The target is the XisI protein of the cyanobacteria (Cyanophyceae), with the sequence: MDTLEHHRQIIRSVIDEYHQLNLNAPDPAIESVCVFDDIRDNYLLLLMGWQGSERIKSVMIHVRLHNNKFWIEEDWTEDGVATDLLQAGIEHNKIVLAFHPPQLRQHTEFAVT

Its binding site spans two stretches of chain. One runs from an acidic strand, Glu73 to Asp75, into a loop carrying Trp76, Glu78 and Asp79. The other presents Leu97, Phe99, His100, the helical residues Gln103 and Leu104, and a loop containing His107 and Phe110.

The starting design is a 94-residue minibinder: SLSFREKLLERVKKVLKKAAEKAGVSPEEIIEEVKEAAKEAREKGEEIFVFIGDYAAILVKPGAAEVYPLKPPPAQVNKERSPEELIKVLKEIQ

The predicted pose of the binder on its target:
Amino acid sequence: MDTLEHHRQIIRSVIDEYHQLNLNAPDPAIESVCVFDDIRDNYLLLLMGWQGSERIKSVMIHVRLHNNKFWIEEDWTEDGVATDLLQAGIEHNKIVLAFHPPQLRQHTEFAVT
Amino acid sequence: SLSFREKLLERVKKVLKKAAEKAGVSPEEIIEEVKEAAKEAREKGEEIFVFIGDYAAILVKPGAAEVYPLKPPPAQVNKERSPEELIKVLKEIQ
Repeated sequence: MDTLEHHRQIIRSVIDEYHQLNLNAPDPAIESVCVFDDIRDNYLLLLMGWQGSERIKSVMIHVRLHNNKFWIEEDWTEDGVATDLLQAGIEHNKIVLAFHPPQLRQHTEFAVT
Repeated sequence: SLSFREKLLERVKKVLKKAAEKAGVSPEEIIEEVKEAAKEAREKGEEIFVFIGDYAAILVKPGAAEVYPLKPPPAQVNKERSPEELIKVLKEIQ
């Protein structure tokens, strides 16, 4: 299994675990939906629904695989998707906190680019 | 039970309280820095970072203030909040 396919398996597994947590503690107003695009390497967890007449549609997690790194574009988890990636054996220098403005990335242990 | 918005509010409070404690600064000192940054951001149309030691940063824009934890856990804690709303949060963490 090549490195990219291994990374795909890791991120699919990480996001699916959050999806399973949502299913185990359901909110009747909110659906949890995984979106895995293995062609362009975008991996998302969406929360969608309605609270009365208000549309709920938000991205809980969005990770891209690009240039041999995990680009975390959106992350509303409590402990951070980066934490799960480190626990899966991914090194700090392979993770970009892309939800930070670029100027802040040098102030963490994660990759700038 | 707590809504997602209420859970995010609790997270931003925890991040700010921990960062203030670790950096040895009071919430009042952070409030004054945010007020000054908000005034300057509005006057000049600029974005200004307020650092709470090495533990968190607040990005102040005209009409907005966003909190970024710099130490674990590395996740988002708020999306849209005015500087006035953030100051209210800071007053509550004493």

Phe4 and Leu8 in its first helix rest on target Trp76, while its strand residues Phe49, Phe51, Ala57 and Tyr68 gather around target Leu104. The loop after its third strand crosses the site, pairing binder Gln76 with the backbone of target Asp75. All structures and binding outcomes described here come from computation, not measurement. Below, residues belong to the binder unless assigned to the target.

## Positions 11, 49 and 76

The first mutant combines Arg11 to Lys, Phe49 to Glu and Gln76 to Tyr, and scores below the start, which remains the working design. Lys11 preserves the hydrogen bonds to the target backbone but leaves target Glu78. Glu49 loses target Gln103 and sets a charge beside the target's nonpolar Leu104. Tyr76 retains backbone pairing with target Asp75, but not glutamine's side-chain hydrogen bond. Any of these could contribute.

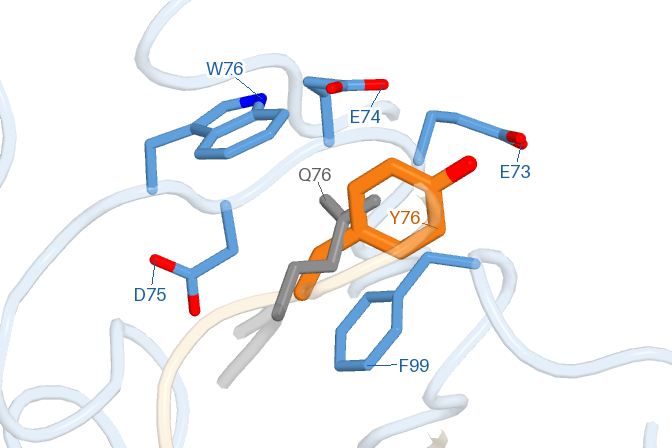
Gln76 (gray) to Tyr (orange), with target residues including Asp75, Trp76 and Phe99 in blue. Each close-up shows one of several predicted models, with close polar atoms joined by dashes; the description keeps to bonds found in a majority of the models.

## Positions 8 and 71

Leu8 to Gln with Lys71 to Arg is predicted to be beneficial, and this mutant becomes the working design. Gln8 lies against target Trp76, as leucine does. In the loop, where lysine has no stable partner, Arg71 hydrogen-bonds to the backbone of target His107. This bond plausibly outweighs a lost contact between Arg11 and target Glu78, although neither replacement is tested alone.

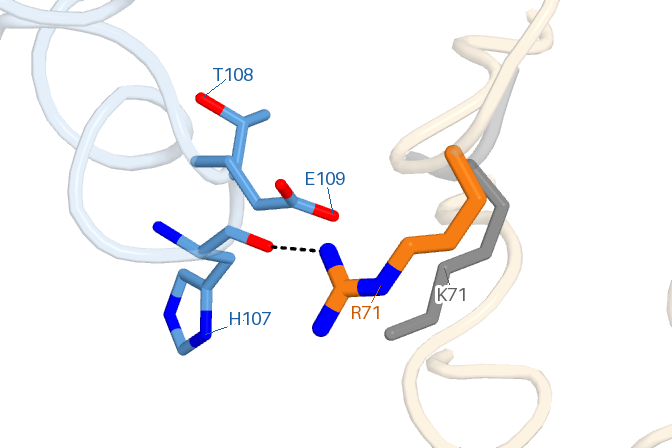
Lys71 to Arg, beside target His107, Thr108 and Glu109.

## Positions 68, 75 and 76

With Tyr68 to Asn, Ala75 to Ser and Gln76 to Glu, predicted affinity decreases. Ser75 adds a hydrogen bond to the backbone of target Thr77, but the smaller Asn68 no longer reaches target Pro101. Glu76 keeps the hydrogen bonds of glutamine while bringing a negative charge near target Glu74, which may repel it.

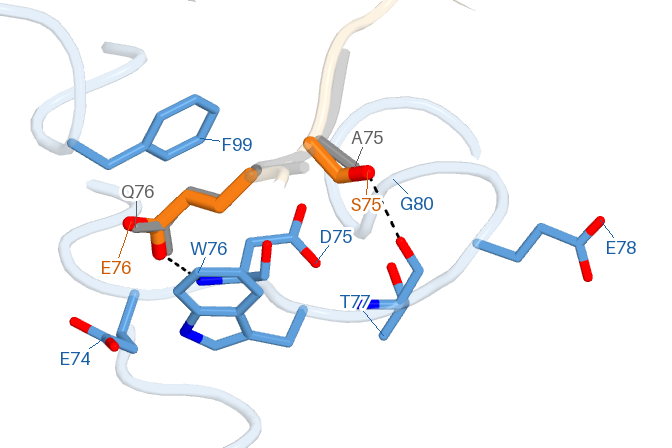
Gln76 to Glu and Ala75 to Ser, with target Glu74, Asp75 and Thr77.

## Position 4

Phe4 to Thr alone is predicted to weaken binding. Phenylalanine lies against target Trp76, whereas threonine makes no lasting contact, and the bond from Arg71 to target His107 also disappears. A short polar side chain seems a poor substitute for a ring against the broad tryptophan surface.

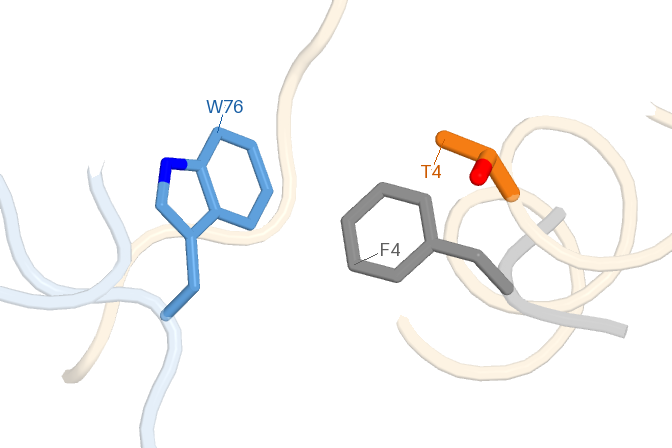
Phe4 to Thr, with target Trp76.

## Positions 57 and 76

Computed binding goes down sharply with Ala57 to Leu and Gln76 to Met. Leu57, in the second strand, still touches target Leu104, but Phe51 loses that residue and Phe49 loses target Gln103, suggesting that the added bulk crowds its neighbours. Met76 keeps the packing and backbone pairing but lacks the side-chain hydrogen bond to target Asp75.

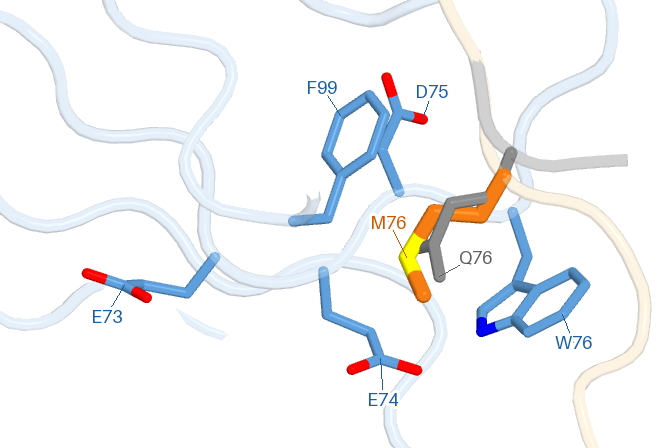
Gln76 to Met, among target Glu74, Asp75, Trp76 and Phe99.

## Positions 4, 70 and 75

Together, Phe4 to Met, Leu70 to Phe and Ala75 to Lys are predicted to be deleterious. Like threonine, Met4 fails to hold target Trp76, so hydrophobicity alone appears insufficient there. Phe70 adds a contact with target Leu104 and Lys75 bonds to the backbone of target Glu78, but Arg71 loses its hydrogen bond.

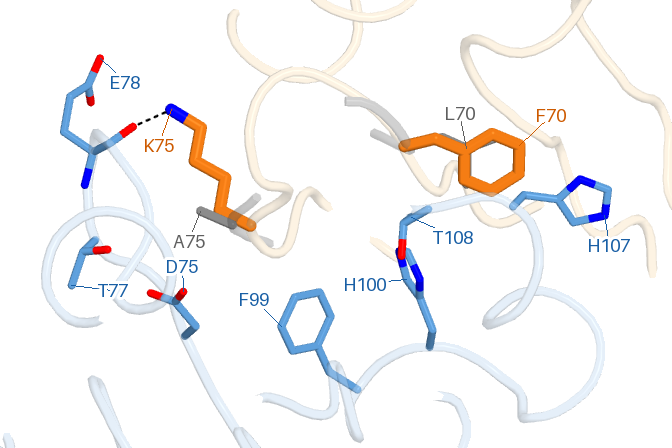
Ala75 to Lys and Leu70 to Phe, with target Glu78, His107 and Thr108.

## Position 74

Pro74 to Val increases predicted affinity and is carried forward. Valine keeps proline's contacts with target Leu97 and Phe110 and gives up target Ala82, while Pro72 now also meets target Phe110. Removing the proline ring may let the loop settle more comfortably on this nonpolar patch.

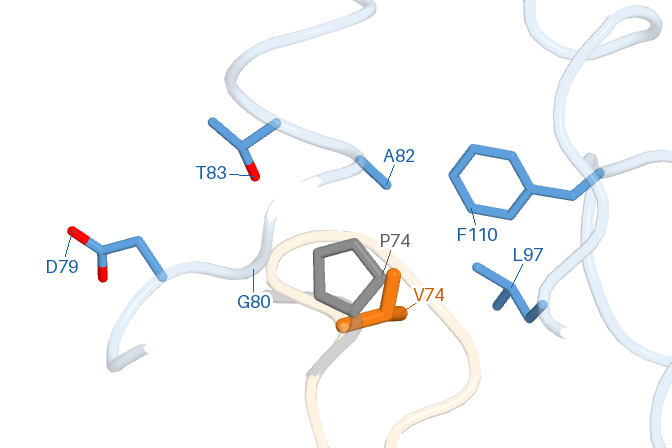
Pro74 to Val, near target Ala82, Leu97 and Phe110.

## Positions 11, 49 and 68

The mutant bearing Arg11 to Val, Phe49 to Leu and Tyr68 to Val scores far below the working design. Val11 cannot supply arginine's hydrogen bond to the backbone of target Trp76. On the strands, Leu49 loses target Gln103 and Val68 loses target Pro101. Both still touch target Leu104, but apparently cover less of its surroundings than the aromatic rings do.

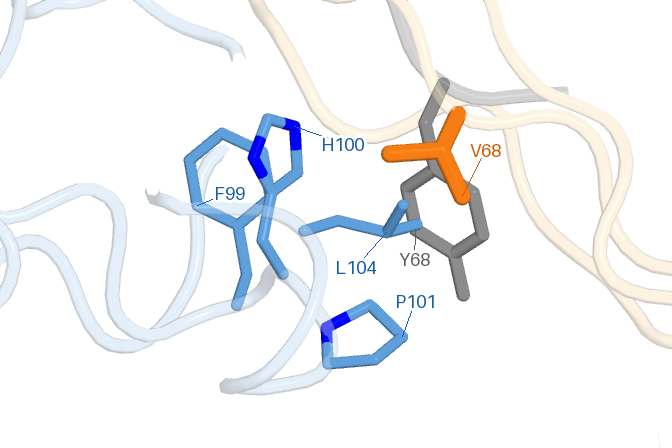
Tyr68 to Val, with target His100, Pro101 and Leu104.

## Position 70

Leu70 to Tyr, by itself, is predicted to be strongly deleterious. This loop residue stays on target His107 but exchanges target Thr108 for target Leu104, and Pro72 comes away from target Phe110. The large ring may fit poorly here, a reading compatible with the earlier mutant containing Phe70.

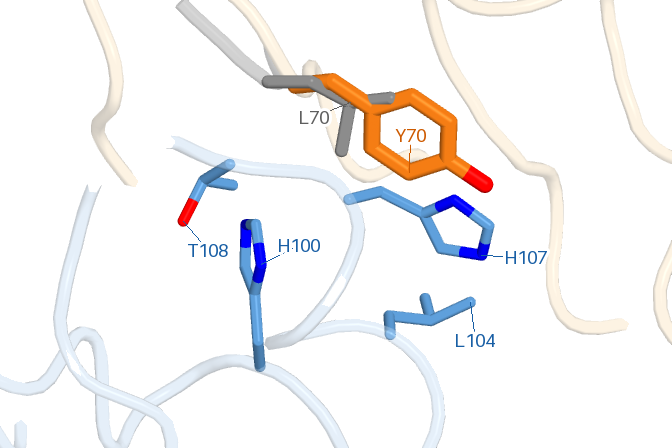
Leu70 to Tyr, beside target Leu104, His107 and Thr108.

## Position 18

Lys18 to Glu is predicted to be roughly neutral and is not retained. Neither side chain engages the target from this part of the first helix, which probably explains why a charge reversal matters so little.

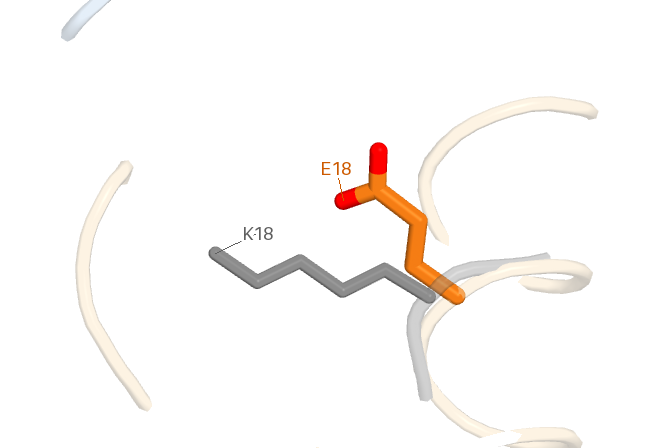
Lys18 to Glu, with no target residue near enough to show.

## Positions 73 and 76

Pro73 to Lys with Gln76 to Tyr is predicted to weaken binding. Lys73 adds a salt bridge to the existing contact with target Asp79, and Arg11 trades its hydrogen bond for a salt bridge with target Glu78. However, Tyr76 loses packing on target Glu74 and Asp75 along with the side-chain hydrogen bond, while Leu70 and Pro72 leave target His107 and Phe110, respectively. The new charge pairs seemingly cannot offset a poorer loop fit.

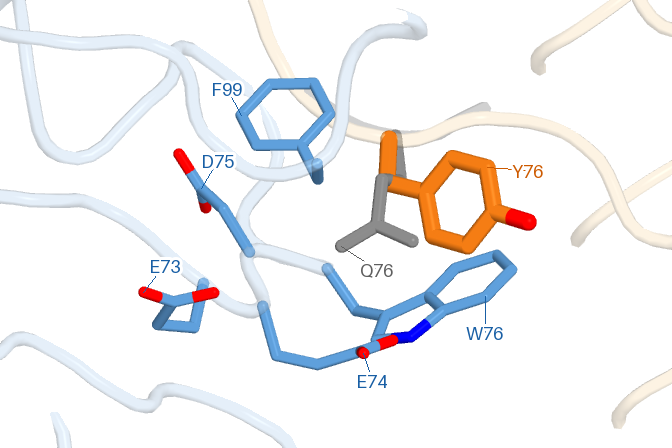
Gln76 to Tyr, with target Glu74, Asp75, Trp76 and Phe99.

## Positions 12, 44 and 81

Computed binding goes up with Val12 to Ala, Lys44 to Thr and Arg81 to Met, and all three enter the working design. They lie in the first helix, the second helix and a loop, respectively. None touches the target consistently before or after, so the contacts do not explain the gain.

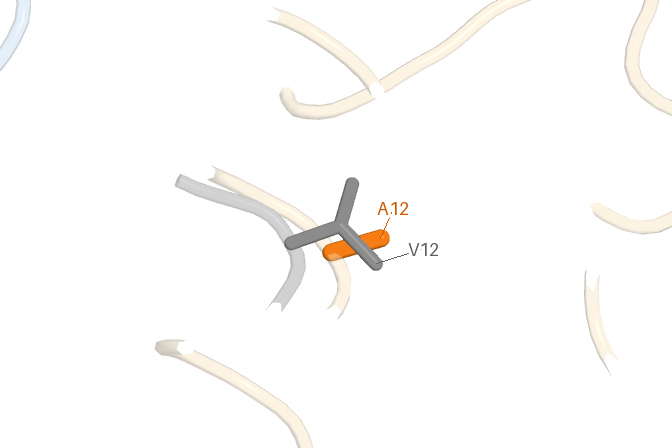
Val12 to Ala, with no target residue within drawing range.

## Positions 63, 71 and 76

Combining Gly63 to Asn, Arg71 to Pro and Gln76 to Tyr greatly decreases predicted affinity. Loop position 63 has no stable target contact in either form. Proline cannot donate arginine's hydrogen bond to target His107, and Tyr76 again lacks the side-chain bond to target Asp75, so the loop is probably less well anchored at both ends.

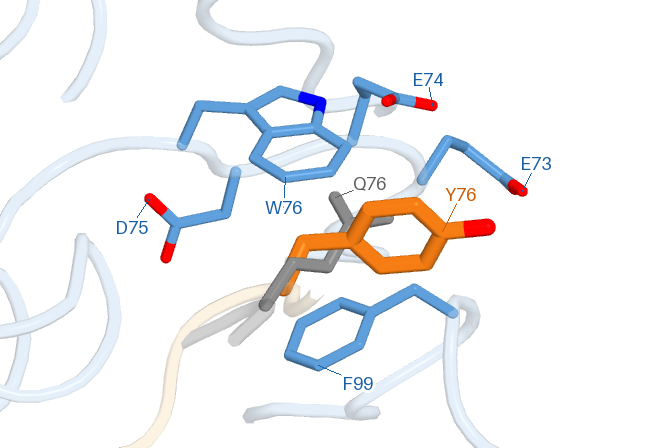
Gln76 to Tyr, alongside target Asp75, Trp76 and Phe99.

## Positions 71, 75 and 76

A mutant with Arg71 to Tyr, Ala75 to Glu and Gln76 to Phe scores far below the working design. The aromatic replacements forfeit the side-chain hydrogen bonds to target His107 and Asp75, and both Phe4 and Lys79 lose target Trp76. Glu75, like alanine, only grazes the target, but its charge may be unwelcome on this acidic surface.

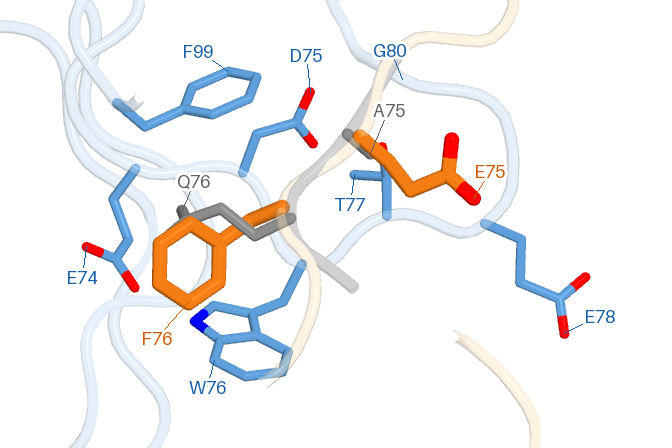
Gln76 to Phe and Ala75 to Glu, with target Asp75, Trp76 and Glu78.

## Positions 11, 71 and 75

Arg11 to Lys, Arg71 to Ala and Ala75 to Lys are jointly predicted to weaken binding greatly. Position 11 is by now marginal to the interface with either side chain. Lys75 again bonds to the backbone of target Glu78, but Ala71 loses the bond to target His107, and Phe4 and Pro72 separate from target Trp76 and Phe110, respectively. These losses presumably dominate.

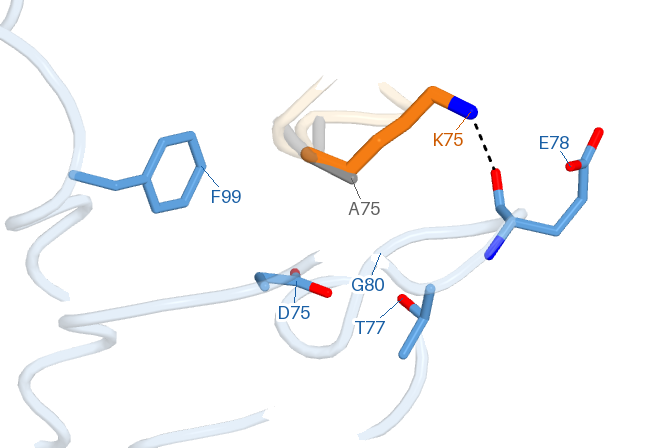
Ala75 to Lys, near target Asp75, Thr77 and Glu78.

## Positions 73 and 78

With Pro73 to Gly and Asn78 to Phe, computed binding goes down steeply. Glycine merely brushes target Asp79, where proline rests, and Phe78 engages target Trp76 no more than asparagine does. Pro72 and Val74 both leave target Phe110, the valine gaining target Phe99, and Gln8 contacts target Trp76 in place of Phe4. Glycine's flexibility may unsettle the loop, though Phe78 could also contribute.

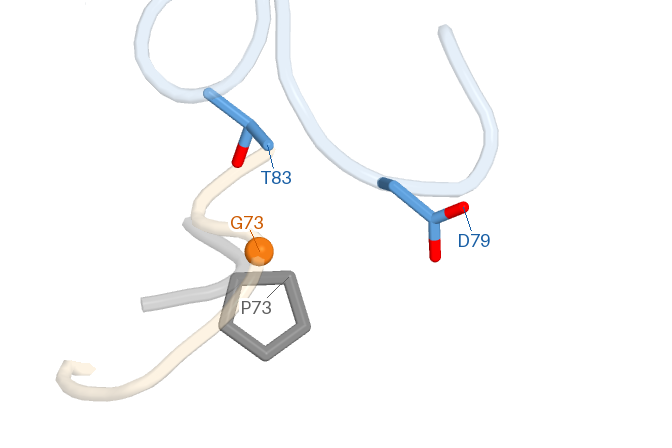
Pro73 to Gly, with target Asp79 and Thr83.

## The final design and the target's preferences

The best design carries Leu8 to Gln, Val12 to Ala, Lys44 to Thr, Lys71 to Arg, Pro74 to Val and Arg81 to Met. It scores far above the start, and its interface is predicted with confidence.

Its sequence is: SLSFREKQLERAKKVLKKAAEKAGVSPEEIIEEVKEAAKEARETGEEIFVFIGDYAAILVKPGAAEVYPLRPPVAQVNKEMSPEELIKVLKEIQ

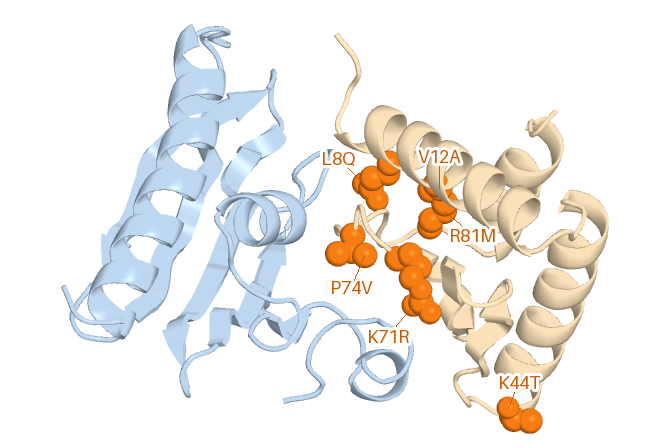
The final complex, with the target pale blue, the binder pale orange and side chains that differ from the start as orange spheres.

The predictions favor a binder that covers the target's nonpolar patches and hydrogen-bonds to its backbone. Single replacements support an aromatic Phe4 against target Trp76, leucine over tyrosine at position 70, and valine over proline at position 74, against target Leu97 and Phe110. Combined mutants suggest, less directly, keeping aromatic rings at positions 49 and 68 and a small Ala57 around target Leu104, beside the unvaried Phe51. They also point to a rigid Pro73 and to the hydrogen-bond donors Arg71 and Gln76, which reach the backbones of target His107 and Asp75.

The changes to avoid, on this computed evidence, are added bulk at positions 57 and 70, smaller residues in place of the interface aromatics, and negative charge at positions 75 and 76. Although much of the site is acidic, the mutants adding lysine at position 73 or 75 also score below their working designs, so preserving the loop's packing and hydrogen bonds appears more valuable than adding opposite charges.